# Refining a nanobody against an FCP1 homology domain

The site on this FCP1 homology domain-containing protein from Flavobacteriaceae poses a mixed chemical problem. It offers exposed backbone along a strand, hydrophobic side chains on nearby helices, and both acidic and basic groups around the rim. A binder has to cover the greasy surface without leaving polar groups buried and unpaired.

Target sequence: MHKTVQNIILGRNKLCLLDLDHTLIYGSYAPTEKTELLFEHSQYLKVYKRPFVEEFIDFLNHFYTHIIVYTTAKKDYANRICNDLGIHALKILTRQDCKQKNNTYYKMFKSEWAKTYNSIHIVDDSPNVWLDTEYYDKQITFVVPKEFRGEADDMELLKLKELIKNIQILSKKVRLHSLLLHGIIP

Starting nanobody: QVQLVESGGGLVQAGDSLRLSCAASGRTLSDYNMAWFRQAPGKEREFVAAIYALLDRTYYADSVRGRFTISKDNAKNTVNLRMNSLKSEDTAIYYCAAQDGRIISGRFRASDFLYWGQGTQVTVSS

Computed backbone of the complex, before any changes:
């Protein structure tokens, strides 16, 4: 059996392009009480985790075929966050993988992702930093949390989890229609 | 829960311009992707134009691209549709619709929108 057909039938082959800063964590130089500390990067930089982030990451690790982290952060900072949060990333793309224009770092969508995955979700609080997505707007869904700045009463990741589940229900209906059109099922 | 009310419909001549407005209450439109749909007699409701809450993009149906412009006015909590070069084929009830702004896709099905206005009639006579 061809893997592509099997993935369509089983609902596999979903990609999550996952941001870190202001989506899952908040790095702060201010000596102030915030949500739960994840780690101290230095005596001056503390990293706080968004409420419900462990539940959210567990959901992402099971819901998607692959997770690719794409961040404007430097490599060692990004690797530490992914390890401490337990993100099962296929790949971690960092600042060196971004395009810089006018002191802003942009994330570049890769056409190979559109060829490999039949559903692509970009989980990022800053959707406008993504380049080259316009040609794939039928395959890409942006899932955009509010920017996290350390609020202890933040409920955003629970809302995102429910929104993502609803996209999956619609994708299953579209997948069944595709199977019927291609004669895979009667 | 957001409530949506359209206004600005009416009877116009082919070639005229018209501006529709959709006022929101109960919630701020800054949290929603907003769209205009229309329904002509005997036809299914069809997508016209959309503007996202959190992405600097607008989308238009091919039949209206270049003639219609969607915009938001956050101060008035409204979304507007400026319609130029109107044709008799533009005759329909126009509906304002909203969906959660956290989800941004290029797919505009009526079933993906949770909140709807009651519509405003636009009639274009030749």
């Amino acid at each position: 059996m061809h893997k592509t057909v099997q993935n369509i039938i089983l609902g596999r082959n979903k990609l999550c392009l996952l941001d870190l800063d202001h989506t899952l964590i908040y790095g702060s130089y201010a000596p102030t009480e915030k949500t739960e500390l994840l780690f101290e990067h230095s005596q001056y930089l503390k990293v706080y985790k968004r409420p419900f982030v462990e539940e959210f990451i567990d959901f992402l690790n099971h819901f998607y075929t692959h997770i690719i982290v794409y961040t404007t952060a430097k490599k060692d900072y990004a690797n530490r966050i992914c390890n401490d949060l337990g993100i099962h990333a296929l790949k971690i793309l960092t600042r060196q993988d971004c395009k810089q224009k006018n002191n802003t770092y942009y994330k570049m969508f890769k056409s190979e992702w559109a060829k490999t995955y039949n559903s692509i979700h970009i989980v990022d609080d800053s959707p406008n930093v993504w380049l080259d997505t316009e040609y794939y707007d039928k395959q890409i869904t942006f899932v955009v949390p509010k920017e996290f700045r350390g609020e202890a009463d933040d409920m955003e990741l629970l809302k995102l989890k429910e929104l993502i589940k609803n996209i999956q229900i619609l994708s299953k209906k579209v997948r069944l229609h595709s199977l019927l059109l291609h004669g895979i099922i009667p | 829960q957001v409530q949506l009310v359209e206004s600005g419909g009416g009877l116009v001549q082919a070639g005229d311009s018209l501006r529709l407005s959709c006022a929101a209450s109960g919630r701020t439109l800054s949290d929603y992707n907003m769209a205009w749909f229309r329904q002509a007699p005997g036809k299914e409701r069809e997508f016209v134009a959309a503007i996202y809450a959190l992405l600097d993009r607008t989308y238009y149906a091919d039949s209206v691209r270049g003639r219609f412009t969607i915009s938001k006015d956050n101060a008035k909590n409204t979304v507007n549709l400026r319609m130029n070069s109107l044709k008799s084929e533009d005759t329909a009830i126009y509906y304002c619709a909203a969906q959660d702004g956290r989800i941004i896709s290029g797919r505009f099905r009526a079933s993906d929108f949770l909140y709807w206005g009651q519509g405003t009639q636009v009639t274009v006579s030749s």

All structures and binding outcomes here come from computation, not experiment. Numbering runs sequentially along each chain and follows no antibody scheme.

In the starting model, the nanobody's CDR3 pairs with the target's backbone at Phe142 and Val144, while CDR2 lies by target Pro127 and Asn128. Each trial mutates the template, meaning the best nanobody so far.

## Trial 1: R102Y

R102Y, in CDR3, is predicted to impair binding severely. In the template, Arg102 forms a salt bridge with target Glu156, lies against Val144 and Leu163, and makes a backbone hydrogen bond to Val144. The variant cannot be placed reliably. Tyrosine lacks both the charge and the flexibility of arginine, which probably suit this spot despite the target's nearby Lys146 and Lys159. The template stays.

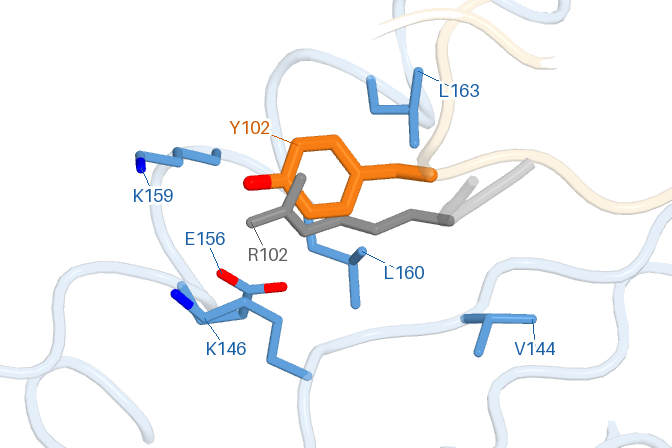
R102Y near target Val144, Glu156 and Leu163, with the old side chain gray, the new one orange and target residues blue. The close-ups each come from a single predicted structure, whose polar contacts are dashed; a bond that most other predictions lack is treated as absent in the text.

## Trial 2: R109V

With R109V in CDR3, computed binding is essentially unchanged. Arg109 only grazes target Val174, and valine makes no lasting contact, although binder Arg102 now leans on target Lys159. Position 109 appears peripheral, and the mutation is not kept.

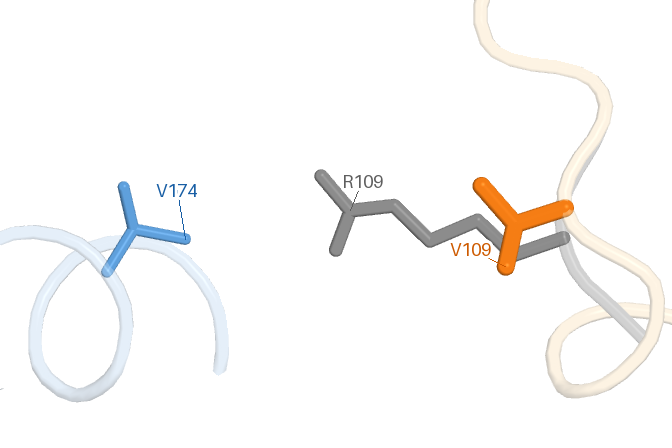
R109V beside target Val174.

## Trial 3: G106Y and R107Q

Together, G106Y and R107Q in CDR3 leave predicted affinity about level. Tyr106 rests against target Asp137, replacing glycine's backbone hydrogen bond. Gln107 gives up arginine's hydrogen bonds to target Thr141 and the Lys138 backbone, and binder Arg57 leaves target Glu134. New packing may offset these losses, or the bonds may be worth little. Neither mutation is adopted.

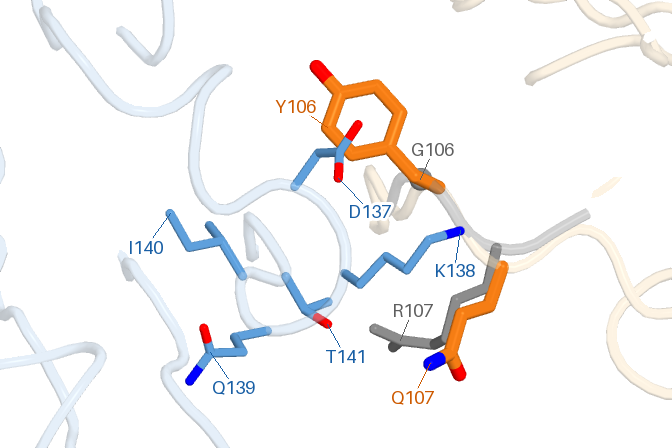
G106Y and R107Q along target Asp137 to Thr141.

## Trial 4: R102F and R107Q

Computed binding goes down sharply with R102F and R107Q, and no dependable complex emerges. Phenylalanine cannot replace the salt bridge from Arg102 to target Glu156. Since R107Q was tolerated in trial 3 and tyrosine alone at 102 was not, R102F is the likelier cause. The template stands.

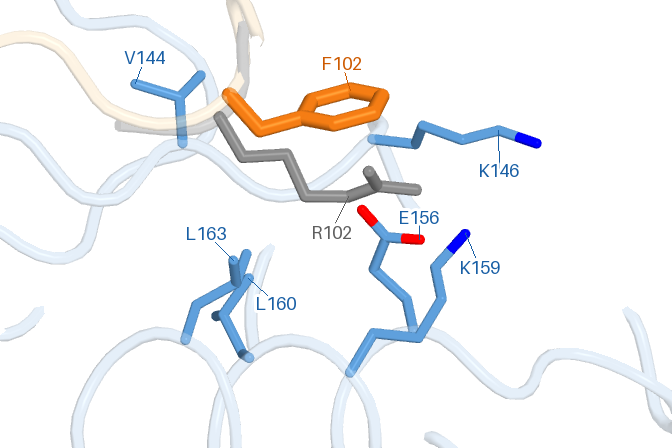
R102F among target Val144, Glu156 and Leu163.

## Trial 5: R57F, I104V and S105D

R57F in CDR2, with I104V and S105D in CDR3, is expected to hurt greatly. The binding mode becomes uncertain. Phenylalanine cannot make Arg57's hydrogen bond to target Thr133, valine shortens the side chain covering Phe142 and Val144, and Asp105 would put a negative charge near target Asp137. Any of these could contribute, and all are discarded.

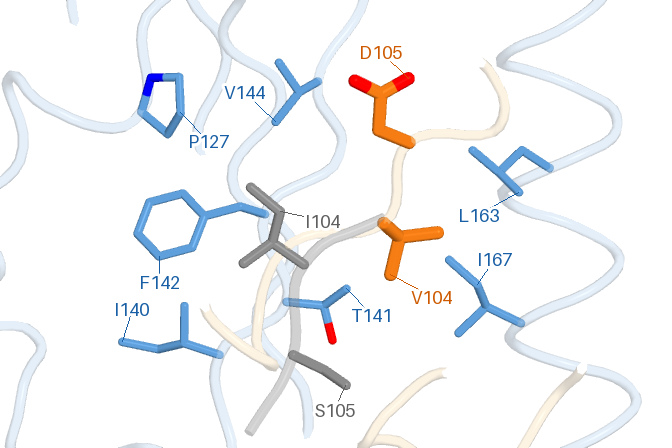
I104V and S105D near target Thr141, Phe142 and Val144.

## Trial 6: R102Y, G106Q and R109F

The CDR3 combination R102Y, G106Q and R109F is predicted to bind far more weakly. No convincing pose is found. R102Y, which removes the pairing with target Glu156, had this effect alone, so little can be learned about the other two mutations. Nothing is carried forward.

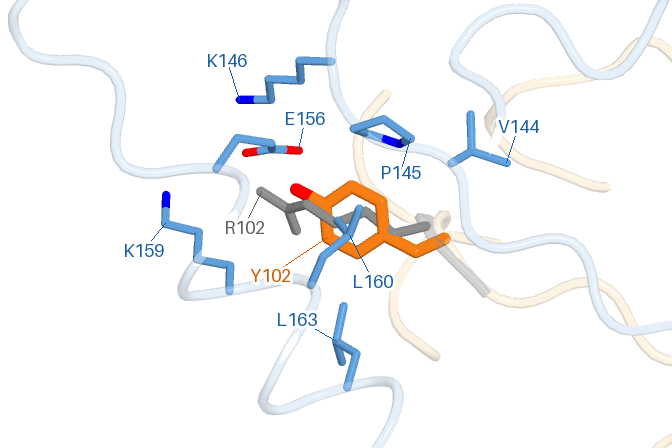
R102Y laid onto the template's pose, near target Val144, Glu156 and Lys159.

## Trial 7: S30D, N33D and L55A

Predicted affinity decreases steeply with S30D and N33D in CDR1 and L55A in CDR2. The variant has no well-defined placement. Alanine would cover less of target Pro127 and Asn128 than Leu55 does. Ser30 and Asn33 make no stable target contact, so the aspartates might act through charge or loop shape. These effects cannot be separated, and the template is retained.

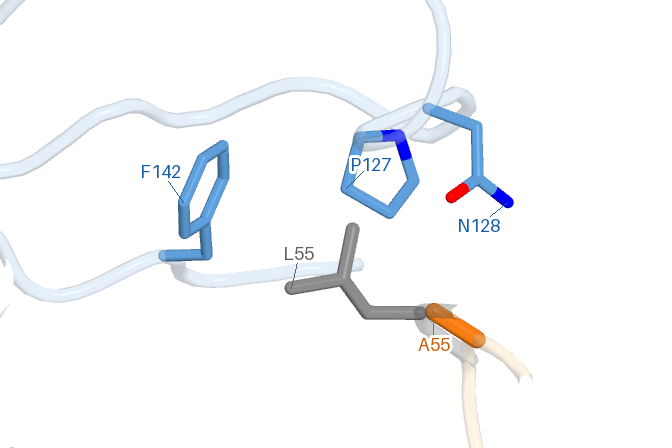
L55A laid onto the template's pose, near target Pro127 and Asn128.

## Trial 8: D56F, R57K and D100S

D56F and R57K in CDR2, with D100S in CDR3, are predicted to impair binding. The nanobody docks differently. Asp56 and Arg57 had hydrogen-bonded to target Asn128 and Thr133; now Phe56 lies against Leu170 and Lys57 brushes Asn166. Ser100 loses aspartate's contact with target Leu163. The new hydrophobic contact apparently does not make up for the old arrangement, and the set is dropped.

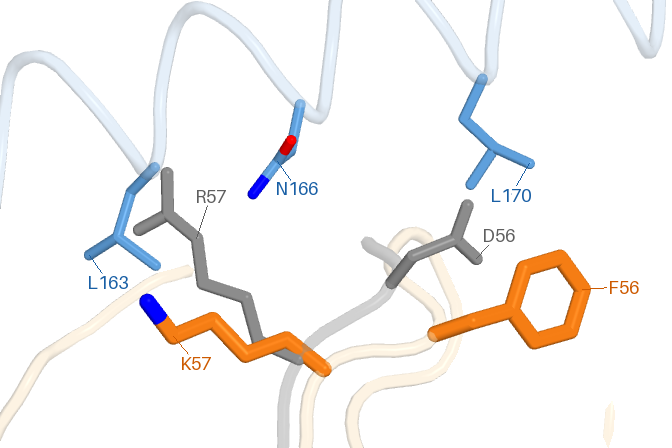
D56F and R57K near target Leu163, Asn166 and Leu170, with the old binder laid onto the new pose.

## Trial 9: L55F and Y59D

L55F and Y59D in CDR2 make little difference to computed binding. Phe55 keeps leucine's contact with target Pro127 but not Asn128, and Asp59 loses tyrosine's faint touch on Asp137. Binder Asp56 and Arg57 also release target Asn128, Thr133 and Glu134, suggesting that their contacts are dispensable. The template does not change.

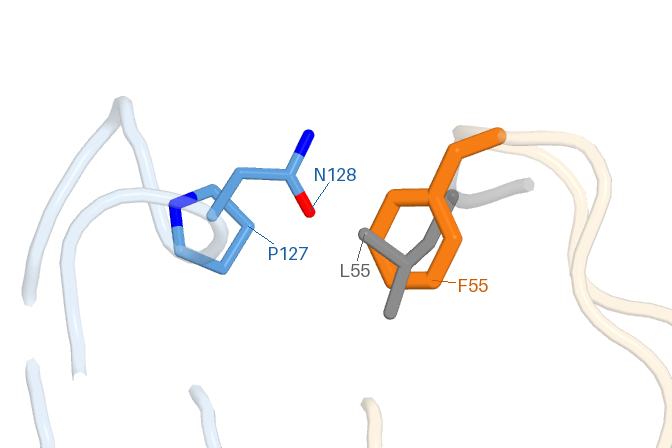
L55F near target Pro127 and Asn128, with the old binder laid onto the new pose.

## Trial 10: G106L

G106L, in CDR3, is predicted to improve binding. The contacts do not explain why. Leucine merely skims target Asp137, where glycine made a backbone hydrogen bond, and CDR2 loosens its hold on target Asn128 and Thr133. Replacing glycine can restrict a loop's flexibility, though tyrosine here, paired with R107Q, brought no net gain. This variant becomes the template.

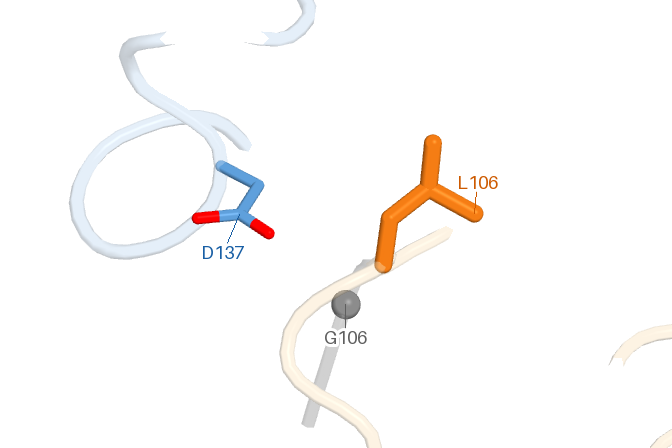
G106L beside target Asp137.

## Trial 11: L55Y, I104N and R107K

With L55Y in CDR2 and I104N and R107K in CDR3, computed binding goes down heavily. The complex cannot be modelled with confidence. Asparagine would put a polar amide against target Phe142 and Val144, a plausible penalty. Lysine may also fail to reproduce Arg107's hydrogen bonds to target Thr141 and the Ile140 backbone, whereas Leu55 had little contact to lose. None is kept.

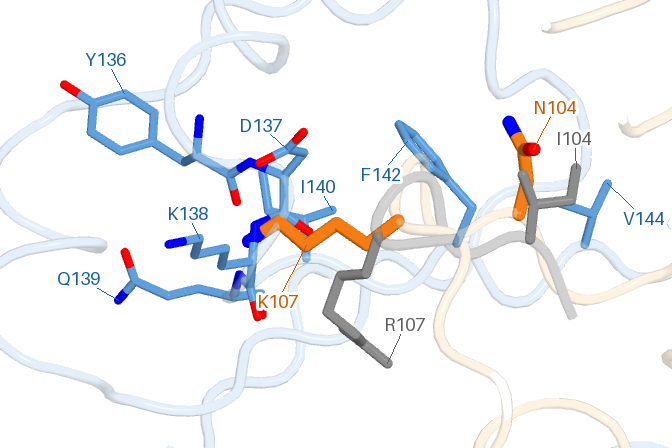
I104N and R107K laid onto the template's pose, near target Lys138, Ile140, Phe142 and Val144.

## Trial 12: S111V and D112E

Predicted affinity increases with S111V and D112E in CDR3. Ser111 only brushed target Leu170, whereas valine settles against Val174, a good hydrophobic match. Glu112 just reaches Leu170, where aspartate had no regular contact. Elsewhere, binder Ile104 gains target Pro127 and Arg107 bonds to the Asp137 backbone, while Ile103 loses Val143. Covering more of the helix may explain the gain, but neither mutation is tested alone. Both enter the template.

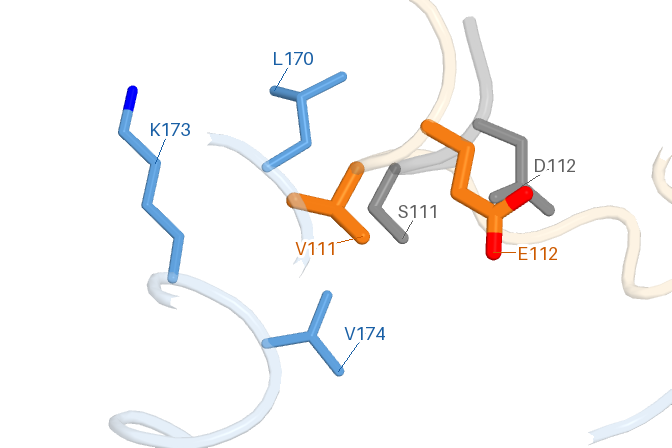
S111V and D112E beside target Leu170, Lys173 and Val174.

## Trial 13: R102G, I103R and R109V

R102G, I103R and R109V in CDR3 are expected to hurt badly. No trustworthy pose remains. Glycine removes the side chain that pairs with target Glu156, and Arg103 would bring a charge to where isoleucine meets target Leu163 and Ile167. R109V was neutral earlier, so suspicion falls on the other two. The template is unchanged.

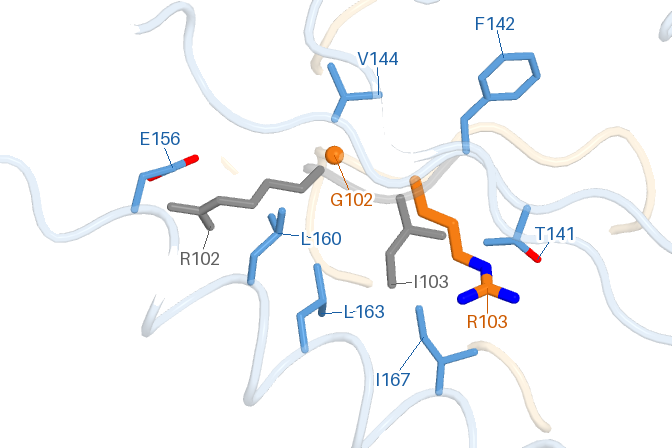
R102G and I103R laid onto the template's pose, near target Glu156, Leu163 and Ile167.

## Trial 14: L54Y, L55R and S105A

The variant with L54Y and L55R in CDR2 and S105A in CDR3 is predicted to bind more tightly. Leu54 lay against target Val144; tyrosine instead covers Pro127 and hydrogen-bonds to Asn128, which suits a ring carrying a hydroxyl. Arg55 lightly touches target Asn128, Ala105 grazes Ile140 and Thr141, and binder Leu114 gains contact with target Leu170. Tyr54 is a plausible contributor, but the credit belongs to the set, which becomes the template.

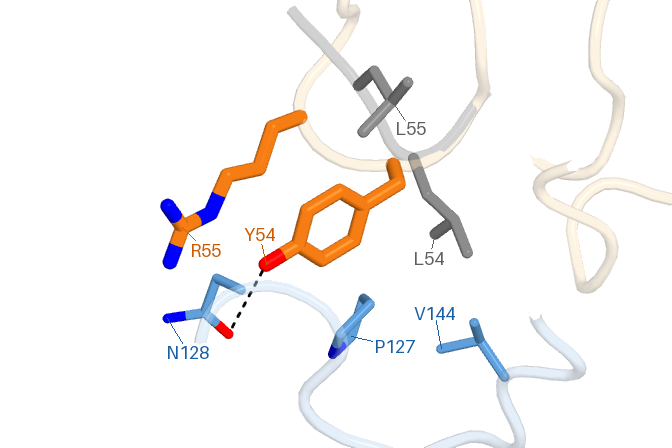
L54Y and L55R near target Pro127, Asn128 and Val144.

## Trial 15: I104P, A105Y and L106V

I104P, A105Y and L106V in CDR3 are predicted to impair binding drastically. The pose is no longer dependable. Proline has no backbone NH, so it could disrupt Ile104's pairing with target Phe142. Tyrosine may crowd target Ile140 and Thr141, while valine alters a residue only loosely touching Asp137. All three are set aside.

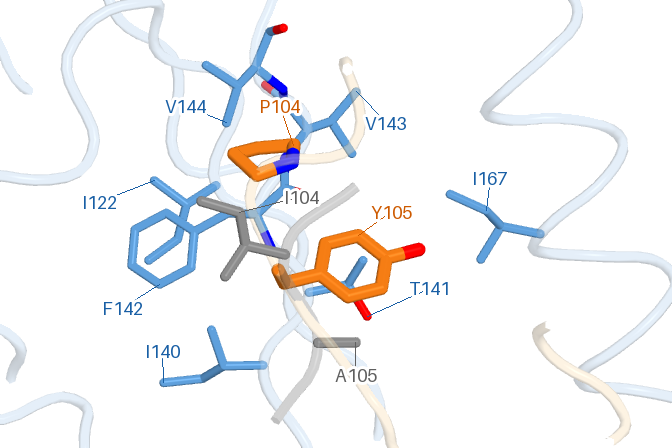
I104P and A105Y laid onto the template's pose, along target Ile140 to Val144.

## Trial 16: Y54I and R102Y

Pairing Y54I in CDR2 with R102Y in CDR3 sends computed binding far down, and the placement is again uncertain. Isoleucine cannot make Tyr54's hydrogen bond to target Asn128, and Tyr102 cannot form the salt bridge with Glu156. Given trial 1, R102Y could account for the whole loss. The template holds.

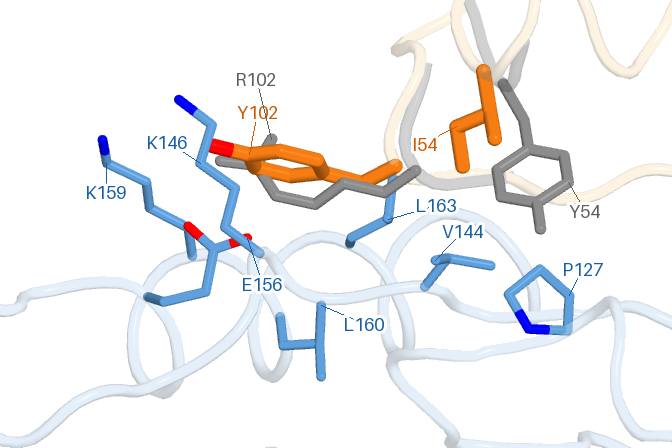
Y54I and R102Y laid onto the template's pose, near target Pro127, Val144 and Glu156.

## Trial 17: A105G

A105G, in CDR3, causes a large decrease in predicted affinity. Alanine's light contact with target Ile140 and Thr141 disappears, as do binder Arg107's hydrogen bonds to those residues. Serine and alanine both support the modelled interface, so glycine probably makes this stretch too flexible to hold its neighbors in place. Ala105 stays.

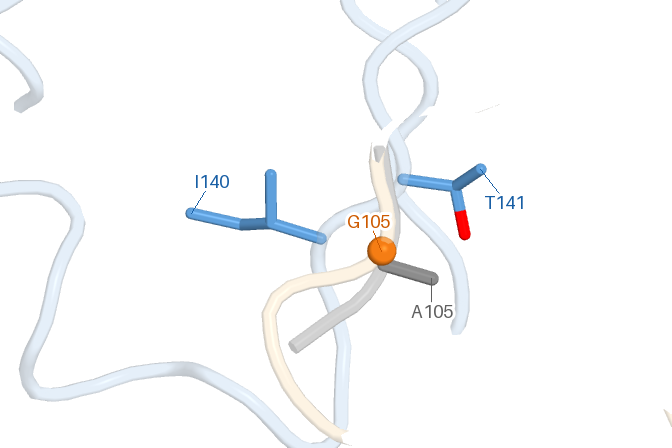
A105G beside target Ile140 and Thr141.

## Trial 18: R102Q and R107K

With R102Q and R107K in CDR3, the nanobody is predicted to bind much more weakly and cannot be positioned reliably. Glutamine is flexible and polar but offers no charge to target Glu156. Lysine keeps the charge of Arg107 but lacks its broad guanidinium group for hydrogen bonding around target Asp137, Ile140 and Thr141. Either could matter, and neither is kept.

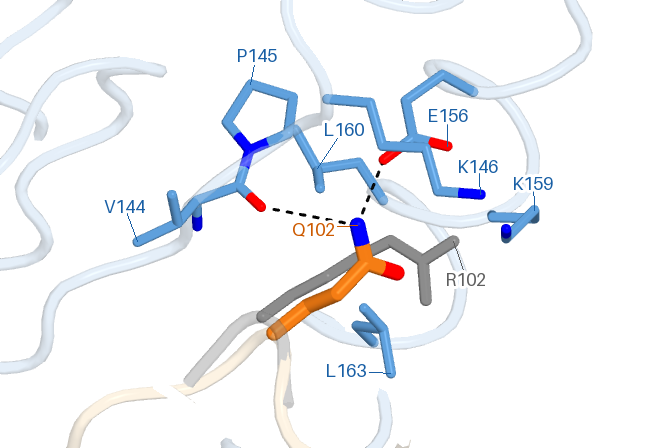
R102Q among target Val144, Glu156 and Leu163.

## The resulting design

The best design is the template from trial 14, carrying L54Y, L55R, S105A, G106L, S111V and D112E. It is predicted to bind far more tightly than the start, with a confidently modelled interface.

Final nanobody: QVQLVESGGGLVQAGDSLRLSCAASGRTLSDYNMAWFRQAPGKEREFVAAIYAYRDRTYYADSVRGRFTISKDNAKNTVNLRMNSLKSEDTAIYYCAAQDGRIIALRFRAVEFLYWGQGTQVTVSS

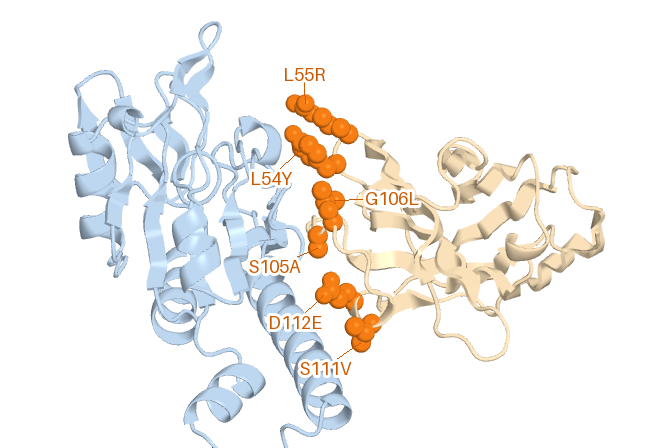
The final complex, with the target pale blue, the binder pale orange and side chains that differ from the start as orange spheres.

## What this target wants

The predictions favor a CDR3 that pairs with the target's backbone at Phe142 and Val144, through binder residues 104 and 102. Position 102 favors arginine, which combines hydrophobic contact with a salt bridge to target Glu156. Every variant replacing it fares far worse, although only tyrosine is tested alone.

The models also favor hydrophobic side chains at 103, facing target Leu163 and Ile167, and at 104, facing Pro127, Phe142 and Val144. Position 105 appears to suit a small residue other than glycine, and leucine is preferred to glycine at 106. Arg107 supplies hydrogen bonds around target Thr141, though glutamine is tolerated alongside Tyr106.

At the edges, the favored design places Tyr54 at target Pro127 and Asn128, Val111 at Val174, and Leu114 at Leu170. Position 109 and the original contacts of Asp56 and Arg57 seem to matter less.

The predictions argue most clearly against losing Arg102 or putting glycine at 105. On evidence from combined mutations only, they also discourage charge at 103, a polar residue or proline at 104, and a bulky or acidic residue at 105.